A methionine, with its long, flexible, nonpolar side chain, sits on a helix of the target, the eukaryotic small ribosomal subunit protein uS10c. The site around it combines that helix with neighboring strands and loops.

Target sequence: MENEKTNKIRIKLKAYNPTLLKTSCENILNTTRRTETKTVGPISIPTKRKIYCVLRSPHVDKDSREHFEIRIHTKIIDLHQPSTQTIDALMKLNIPAGVDVEVKL

Starting minibinder, 78 residues: SRALYEYIERVLDYAAGAGLSRQQYALVKIALLAWVQAPSRRMRRGLLQVLRRQLARFRLPEDPARAFERYIREGERQ

Every structure and every change in binding described here is a computer prediction rather than a laboratory measurement. Each design makes one substitution in the binder and is compared with the running best, which at first is the starting sequence.

## Design 1: L27K

L27K, in the binder's second helix, is expected to help greatly. With Leu27, the binder has no reliable placement on the target. With Lys27 it has one, in which the lysine lies against the target's Met91 and hydrogen-bonds to the backbone of Met91 and Leu93. Lysine probably suits this spot because its hydrocarbon stem offers nonpolar contact while its amino group donates hydrogen bonds, which leucine's side chain cannot do. L27K is carried forward.

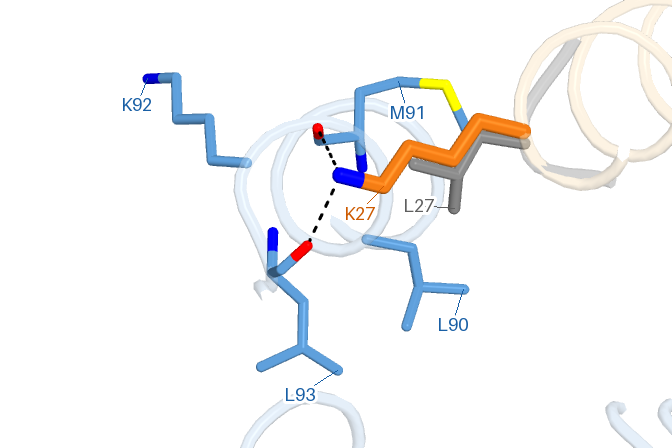
L27K, with the old side chain in gray, the new one in orange, and target residues Leu90, Met91, Lys92 and Leu93 in blue. Only one of the repeated predictions is pictured each time, with dashes for its possible hydrogen bonds; some don't hold up in repeat predictions, and the text doesn't count them.

## Design 2: Q23M

With Q23M, one turn earlier on the same helix, predicted affinity is much lower. Gln23 rests on the target's Ile95 and hydrogen-bonds to its backbone, whereas the Met23 variant cannot be placed with confidence. Methionine is similar in length but lacks the amide, which suggests that the polar contact matters here. Gln23 stays.

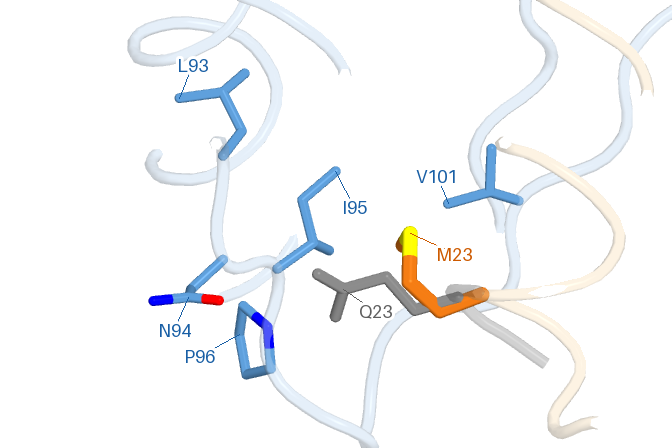
Q23M beside target residues Leu93, Asn94, Ile95, Pro96 and Val101.

## Design 3: A34D

A34D, farther along the second helix, is expected to hurt badly. The methyl group of Ala34 sits against the target's Ile87, and with aspartate there is no longer a dependable bound arrangement. A likely reason is the cost of stripping water from a carboxylate to press it against a nonpolar side chain. The running best keeps Ala34.

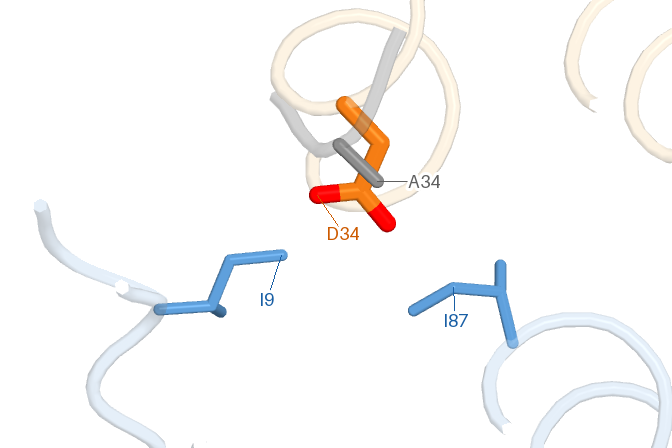
A34D, laid onto the earlier design's pose, near target residues Ile9 and Ile87.

## Design 4: Q37Y

Predicted affinity is lower with Q37Y, near the end of the second helix. Gln37 hydrogen-bonds to the backbone of the target's Lys8. Tyr37 gives up that bond and leans on the target's Leu105 instead. The ring's packing apparently does not repay the loss of a polar link to the strand, and the substitution is dropped.

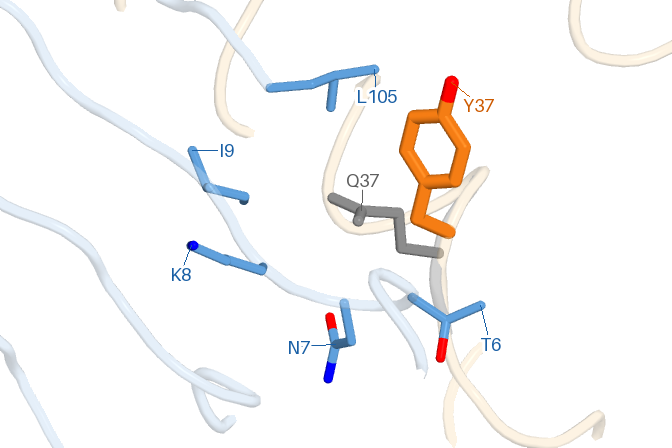
Q37Y with target residues Thr6, Asn7, Lys8, Ile9 and Leu105.

## Design 5: A26G

A26G, also in the second helix, leaves predicted affinity far lower. Ala26 touches the target's Val101, while the glycine variant finds no convincing position on the target. Glycine removes the contacting methyl group and also tends to destabilize helices by freeing the backbone. Either effect could be responsible. Ala26 is retained.

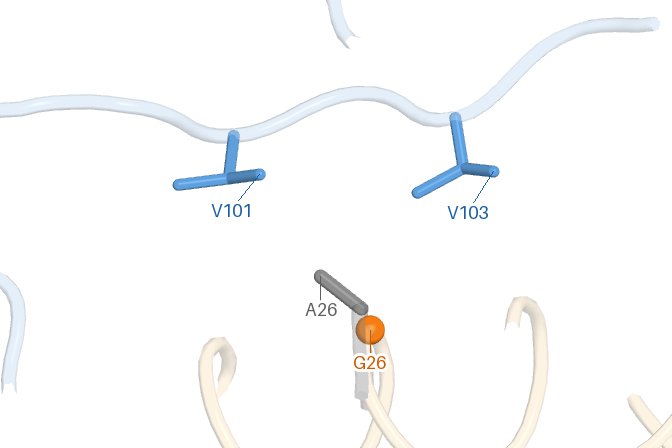
A26G, laid onto the earlier design's pose, near target residues Val101 and Val103.

## Design 6: L33T

L33T, in the second helix, makes predicted affinity much higher. Leu33 contacts the target's Ile9 and Leu105; Thr33 keeps Leu105 and exchanges Ile9 for Val103. Contacts also appear elsewhere, between binder Ile8 and target Leu105, and between binder Met43 and target Ser83.

The shorter side chain may let the binder settle closer, bringing its first and third helices to the surface. A substitution can thus matter well beyond its immediate neighbors. The running best is now L27K+L33T.

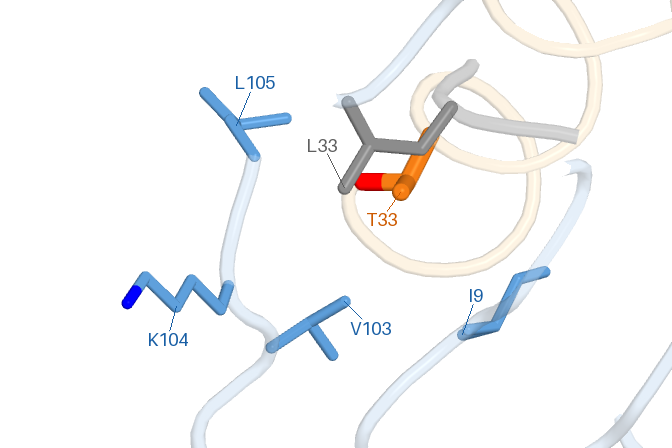
L33T among target residues Ile9, Val103, Lys104 and Leu105.

## Design 7: M43Y

In the third helix, M43Y is expected to hurt severely. Met43 lies against the target's Ser83. Tyr43 keeps that contact, adds Thr84 and hydrogen-bonds to the backbone of Pro82, so the contacts alone do not explain the result. Perhaps the bulky, rigid ring is hard to accommodate beside this loop. Met43 stays.

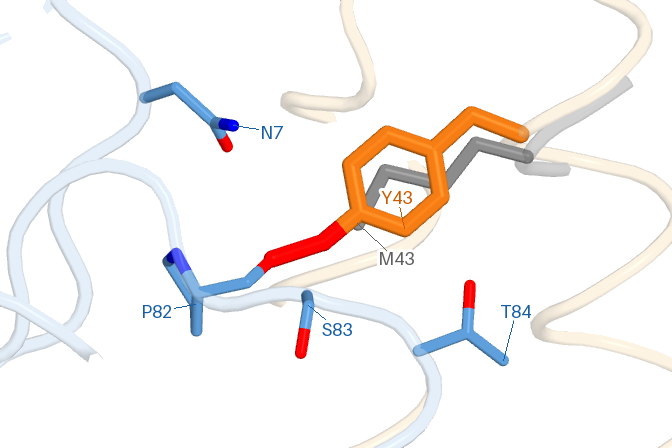
M43Y with target residues Asn7, Pro82, Ser83 and Thr84.

## Design 8: R22N

R22N, early in the second helix, leaves predicted affinity about the same. Arg22 forms a salt bridge with the target's Asp100. Asn22 replaces it with hydrogen bonds to Asp100 and to the backbone of neighboring Val101. One polar arrangement seems to stand in for the other, so a positive charge looks optional here. The running best keeps Arg22.

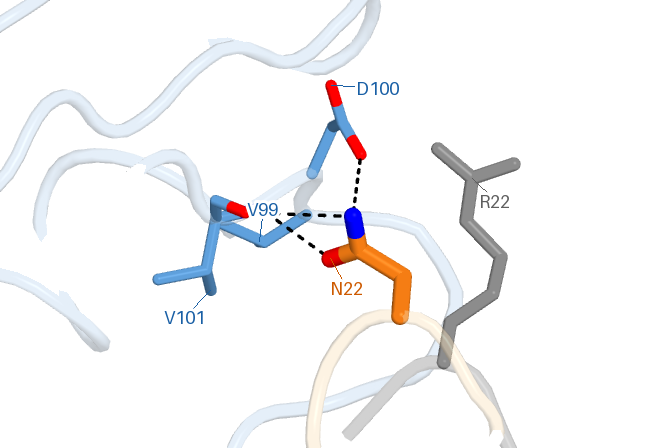
R22N beside target residues Val99, Asp100 and Val101.

## Design 9: I8A

I8A, in the first helix, is expected to help. Ile8 and Ala8 each contact Leu105, the last residue of the target sequence, so no change of partner accounts for the gain. Alanine may fit the available space more comfortably, and it favors a helix more than the branched isoleucine does. The running best becomes I8A+L27K+L33T.

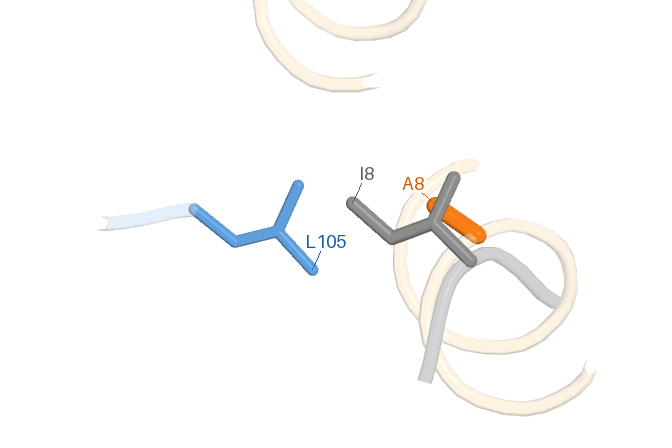
I8A next to target residue Leu105.

## Design 10: T33D

Predicted affinity is far lower with T33D, back in the second helix. Thr33 meets the target's Val103 and Leu105, but Asp33 reaches only Leu105, and the binder's Ala8 loses its own contact with that leucine. Aspartate is close to threonine in size, so being smaller than leucine is evidently not enough. Its charge probably sits poorly among these nonpolar side chains. Thr33 is kept.

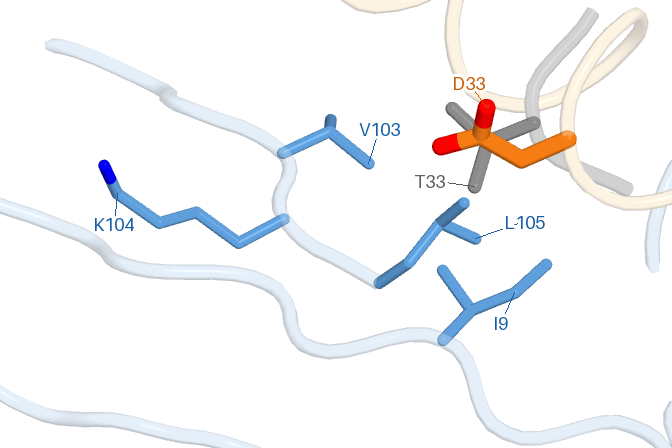
T33D among target residues Ile9, Val103, Lys104 and Leu105.

## Design 11: P39R

P39R, in the loop between the second and third helices, is expected to make little difference. Pro39 only grazes the target's Asn7, and Arg39 brushes Asn7 and Gln81 just as lightly. Elsewhere, the binder's Gln23 moves its hydrogen bonding from the target backbone at Ile95 to that at Pro96 and Val99. Position 39 appears too peripheral to contribute much, and Pro39 remains.

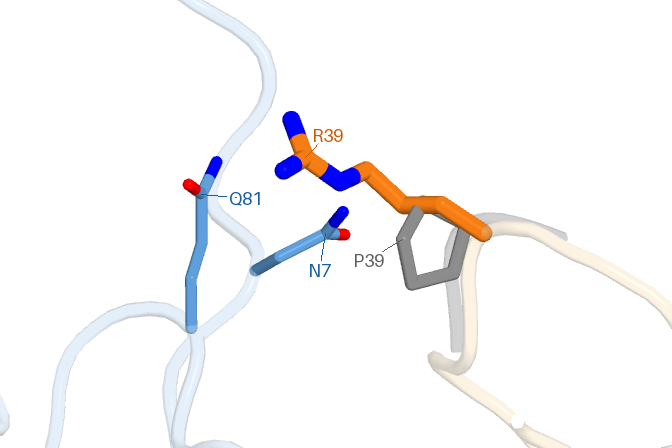
P39R near target residues Asn7 and Gln81.

## Design 12: K27S

K27S, in the second helix, is expected to hurt greatly. Ser27 still touches the target's Met91 but lacks lysine's hydrogen bonds to the backbone of Met91 and Leu93. The binder's Ala31 also takes over from Ile30 in contacting Met91.

Serine is polar but short, and the original leucine is larger but nonpolar. Together they suggest that this position needs reach and a hydrogen-bond donor in the same side chain, perhaps with a positive charge as well. Lys27 stays.

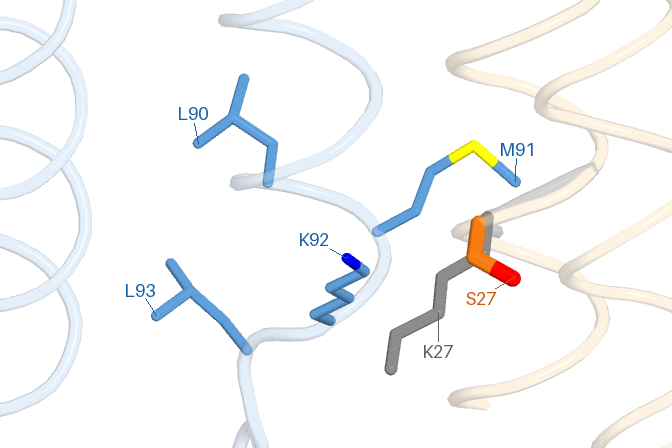
K27S with target residues Leu90, Met91, Lys92 and Leu93.

## Design 13: Q37R

With Q37R, late in the second helix, predicted affinity is essentially unchanged. In the running best, Gln37 rests against the target's Lys5 and Asn7 and hydrogen-bonds to the backbone of Lys8. Arg37 loses that packing but preserves the bond and adds another to the target backbone at Lys104. Since tyrosine loses the Lys8 bond and fares worse, this link may be what the position chiefly supplies. Gln37 is retained.

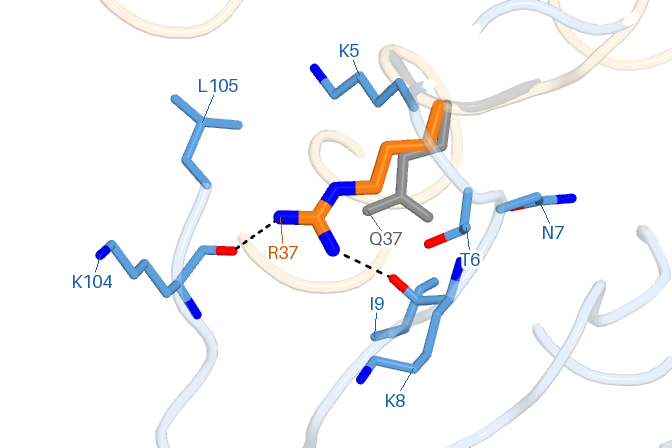
Q37R among target residues including Lys5, Asn7, Lys8 and Lys104.

## Design 14: M43I

M43I, in the third helix, is expected neither to help nor to hurt. Met43 contacts the target's Ser83, whereas Ile43 only skims Thr84. The Ser83 contact therefore seems dispensable, which supports the idea that tyrosine's difficulty here comes from its own bulk or shape. The running best keeps Met43.

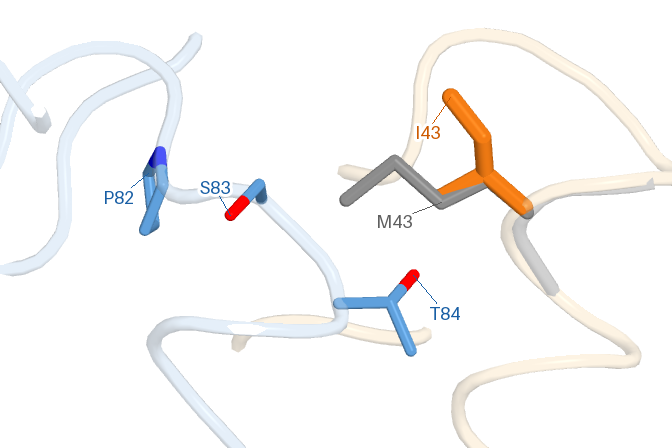
M43I beside target residues Pro82, Ser83 and Thr84.

## Design 15: Q54R

Predicted affinity holds roughly steady with Q54R, farther along the third helix. Gln54 lies against the target's Met91 and hydrogen-bonds to its backbone. Arg54 keeps the packing and trades the bond for a salt bridge with the target's Asp88, but it also comes up against the positively charged Lys92. Meanwhile, binder Leu51 gains contact with Met91 as Ile30 loses it. The gains and penalties plausibly cancel, and Gln54 stays.

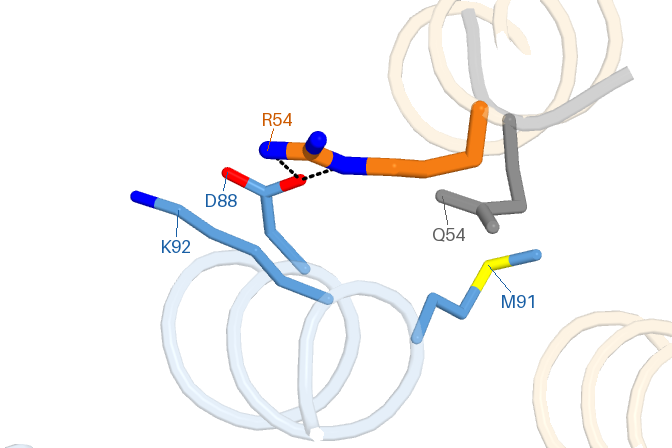
Q54R with target residues Asp88, Met91 and Lys92.

## Design 16: Q23N

Q23N, in the second helix, has little effect on predicted affinity. Like glutamine, Asn23 sits against the target's Ile95 and hydrogen-bonds to its backbone, despite being one carbon shorter. Set beside the methionine result, this suggests that the amide matters more than the exact length of the side chain. Gln23 remains in place.

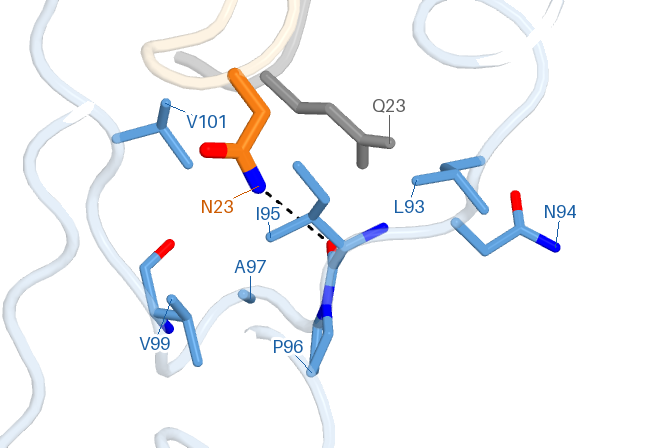
Q23N near target residues including Asn94, Ile95, Pro96 and Val99.

## Design 17: Q54Y

Q54Y, in the third helix, is expected to be about neutral. Tyr54 maintains contact with the target's Met91 without glutamine's backbone hydrogen bond, and binder Ala31 replaces Ile30 against the same methionine. Glutamine, arginine and tyrosine all touch Met91 and fare alike, so the hydrogen bond appears replaceable. The running best is unchanged.

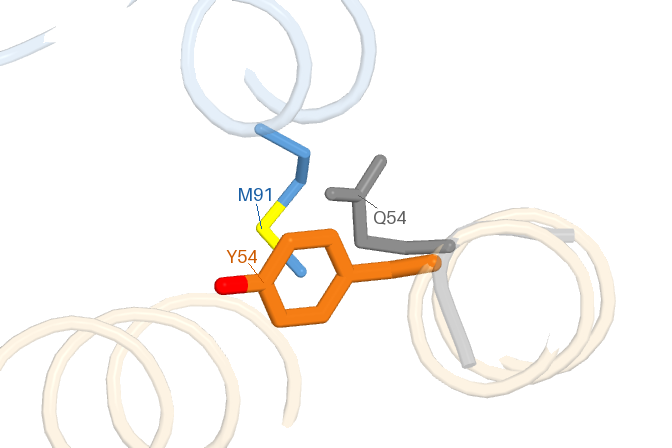
Q54Y next to target residue Met91.

## The overall best and what the target favors

The best design is I8A+L27K+L33T. Its predicted affinity is much higher than that of the start, and its interface is modelled with confidence.

Final sequence: SRALYEYAERVLDYAAGAGLSRQQYAKVKIALTAWVQAPSRRMRRGLLQVLRRQLARFRLPEDPARAFERYIREGERQ

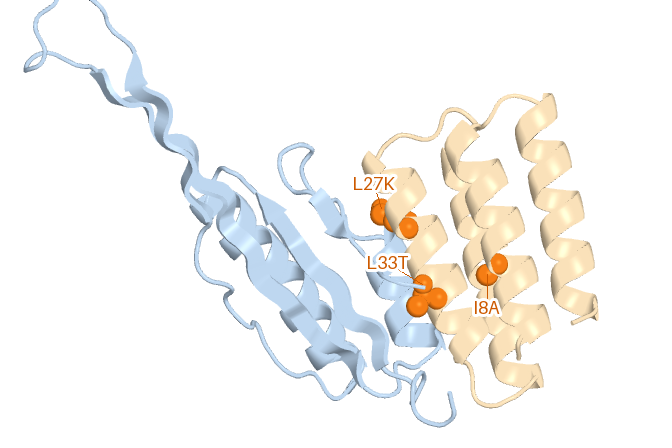
The whole final complex, with the target in pale blue, the binder in pale orange, and the side chains changed by I8A+L27K+L33T as orange spheres.

The predictions favor a binder whose second helix carries the interface, pairing hydrogen bonds to the target's backbone with close nonpolar packing. For the polar links, they favor lysine at binder position 27 to reach Met91 and Leu93, an amide at 23 beside Ile95, and glutamine or arginine at 37 for Lys8. Against the target's nonpolar side chains, they favor small, uncharged binder residues: alanine at 26 on Val101, threonine at 33 on Val103 and Leu105, alanine at 34 on Ile87 and, from the first helix, alanine at 8 on Leu105.

Binder positions 22, 39 and 54 tolerate the alternatives tried, and 43 accepts methionine or isoleucine. Other modelled contacts, such as binder Lys29 with the backbone of target Val103 and binder Arg53 with target Asp88, are untested by substitution.

For predicted affinity, the changes to avoid in the binder are aspartate at 33 or 34, glycine at 26, tyrosine at 43, a return to the larger aliphatic residues at 8 and 33, and side chains at 23, 27 or 37 that give up hydrogen bonding to the target's backbone.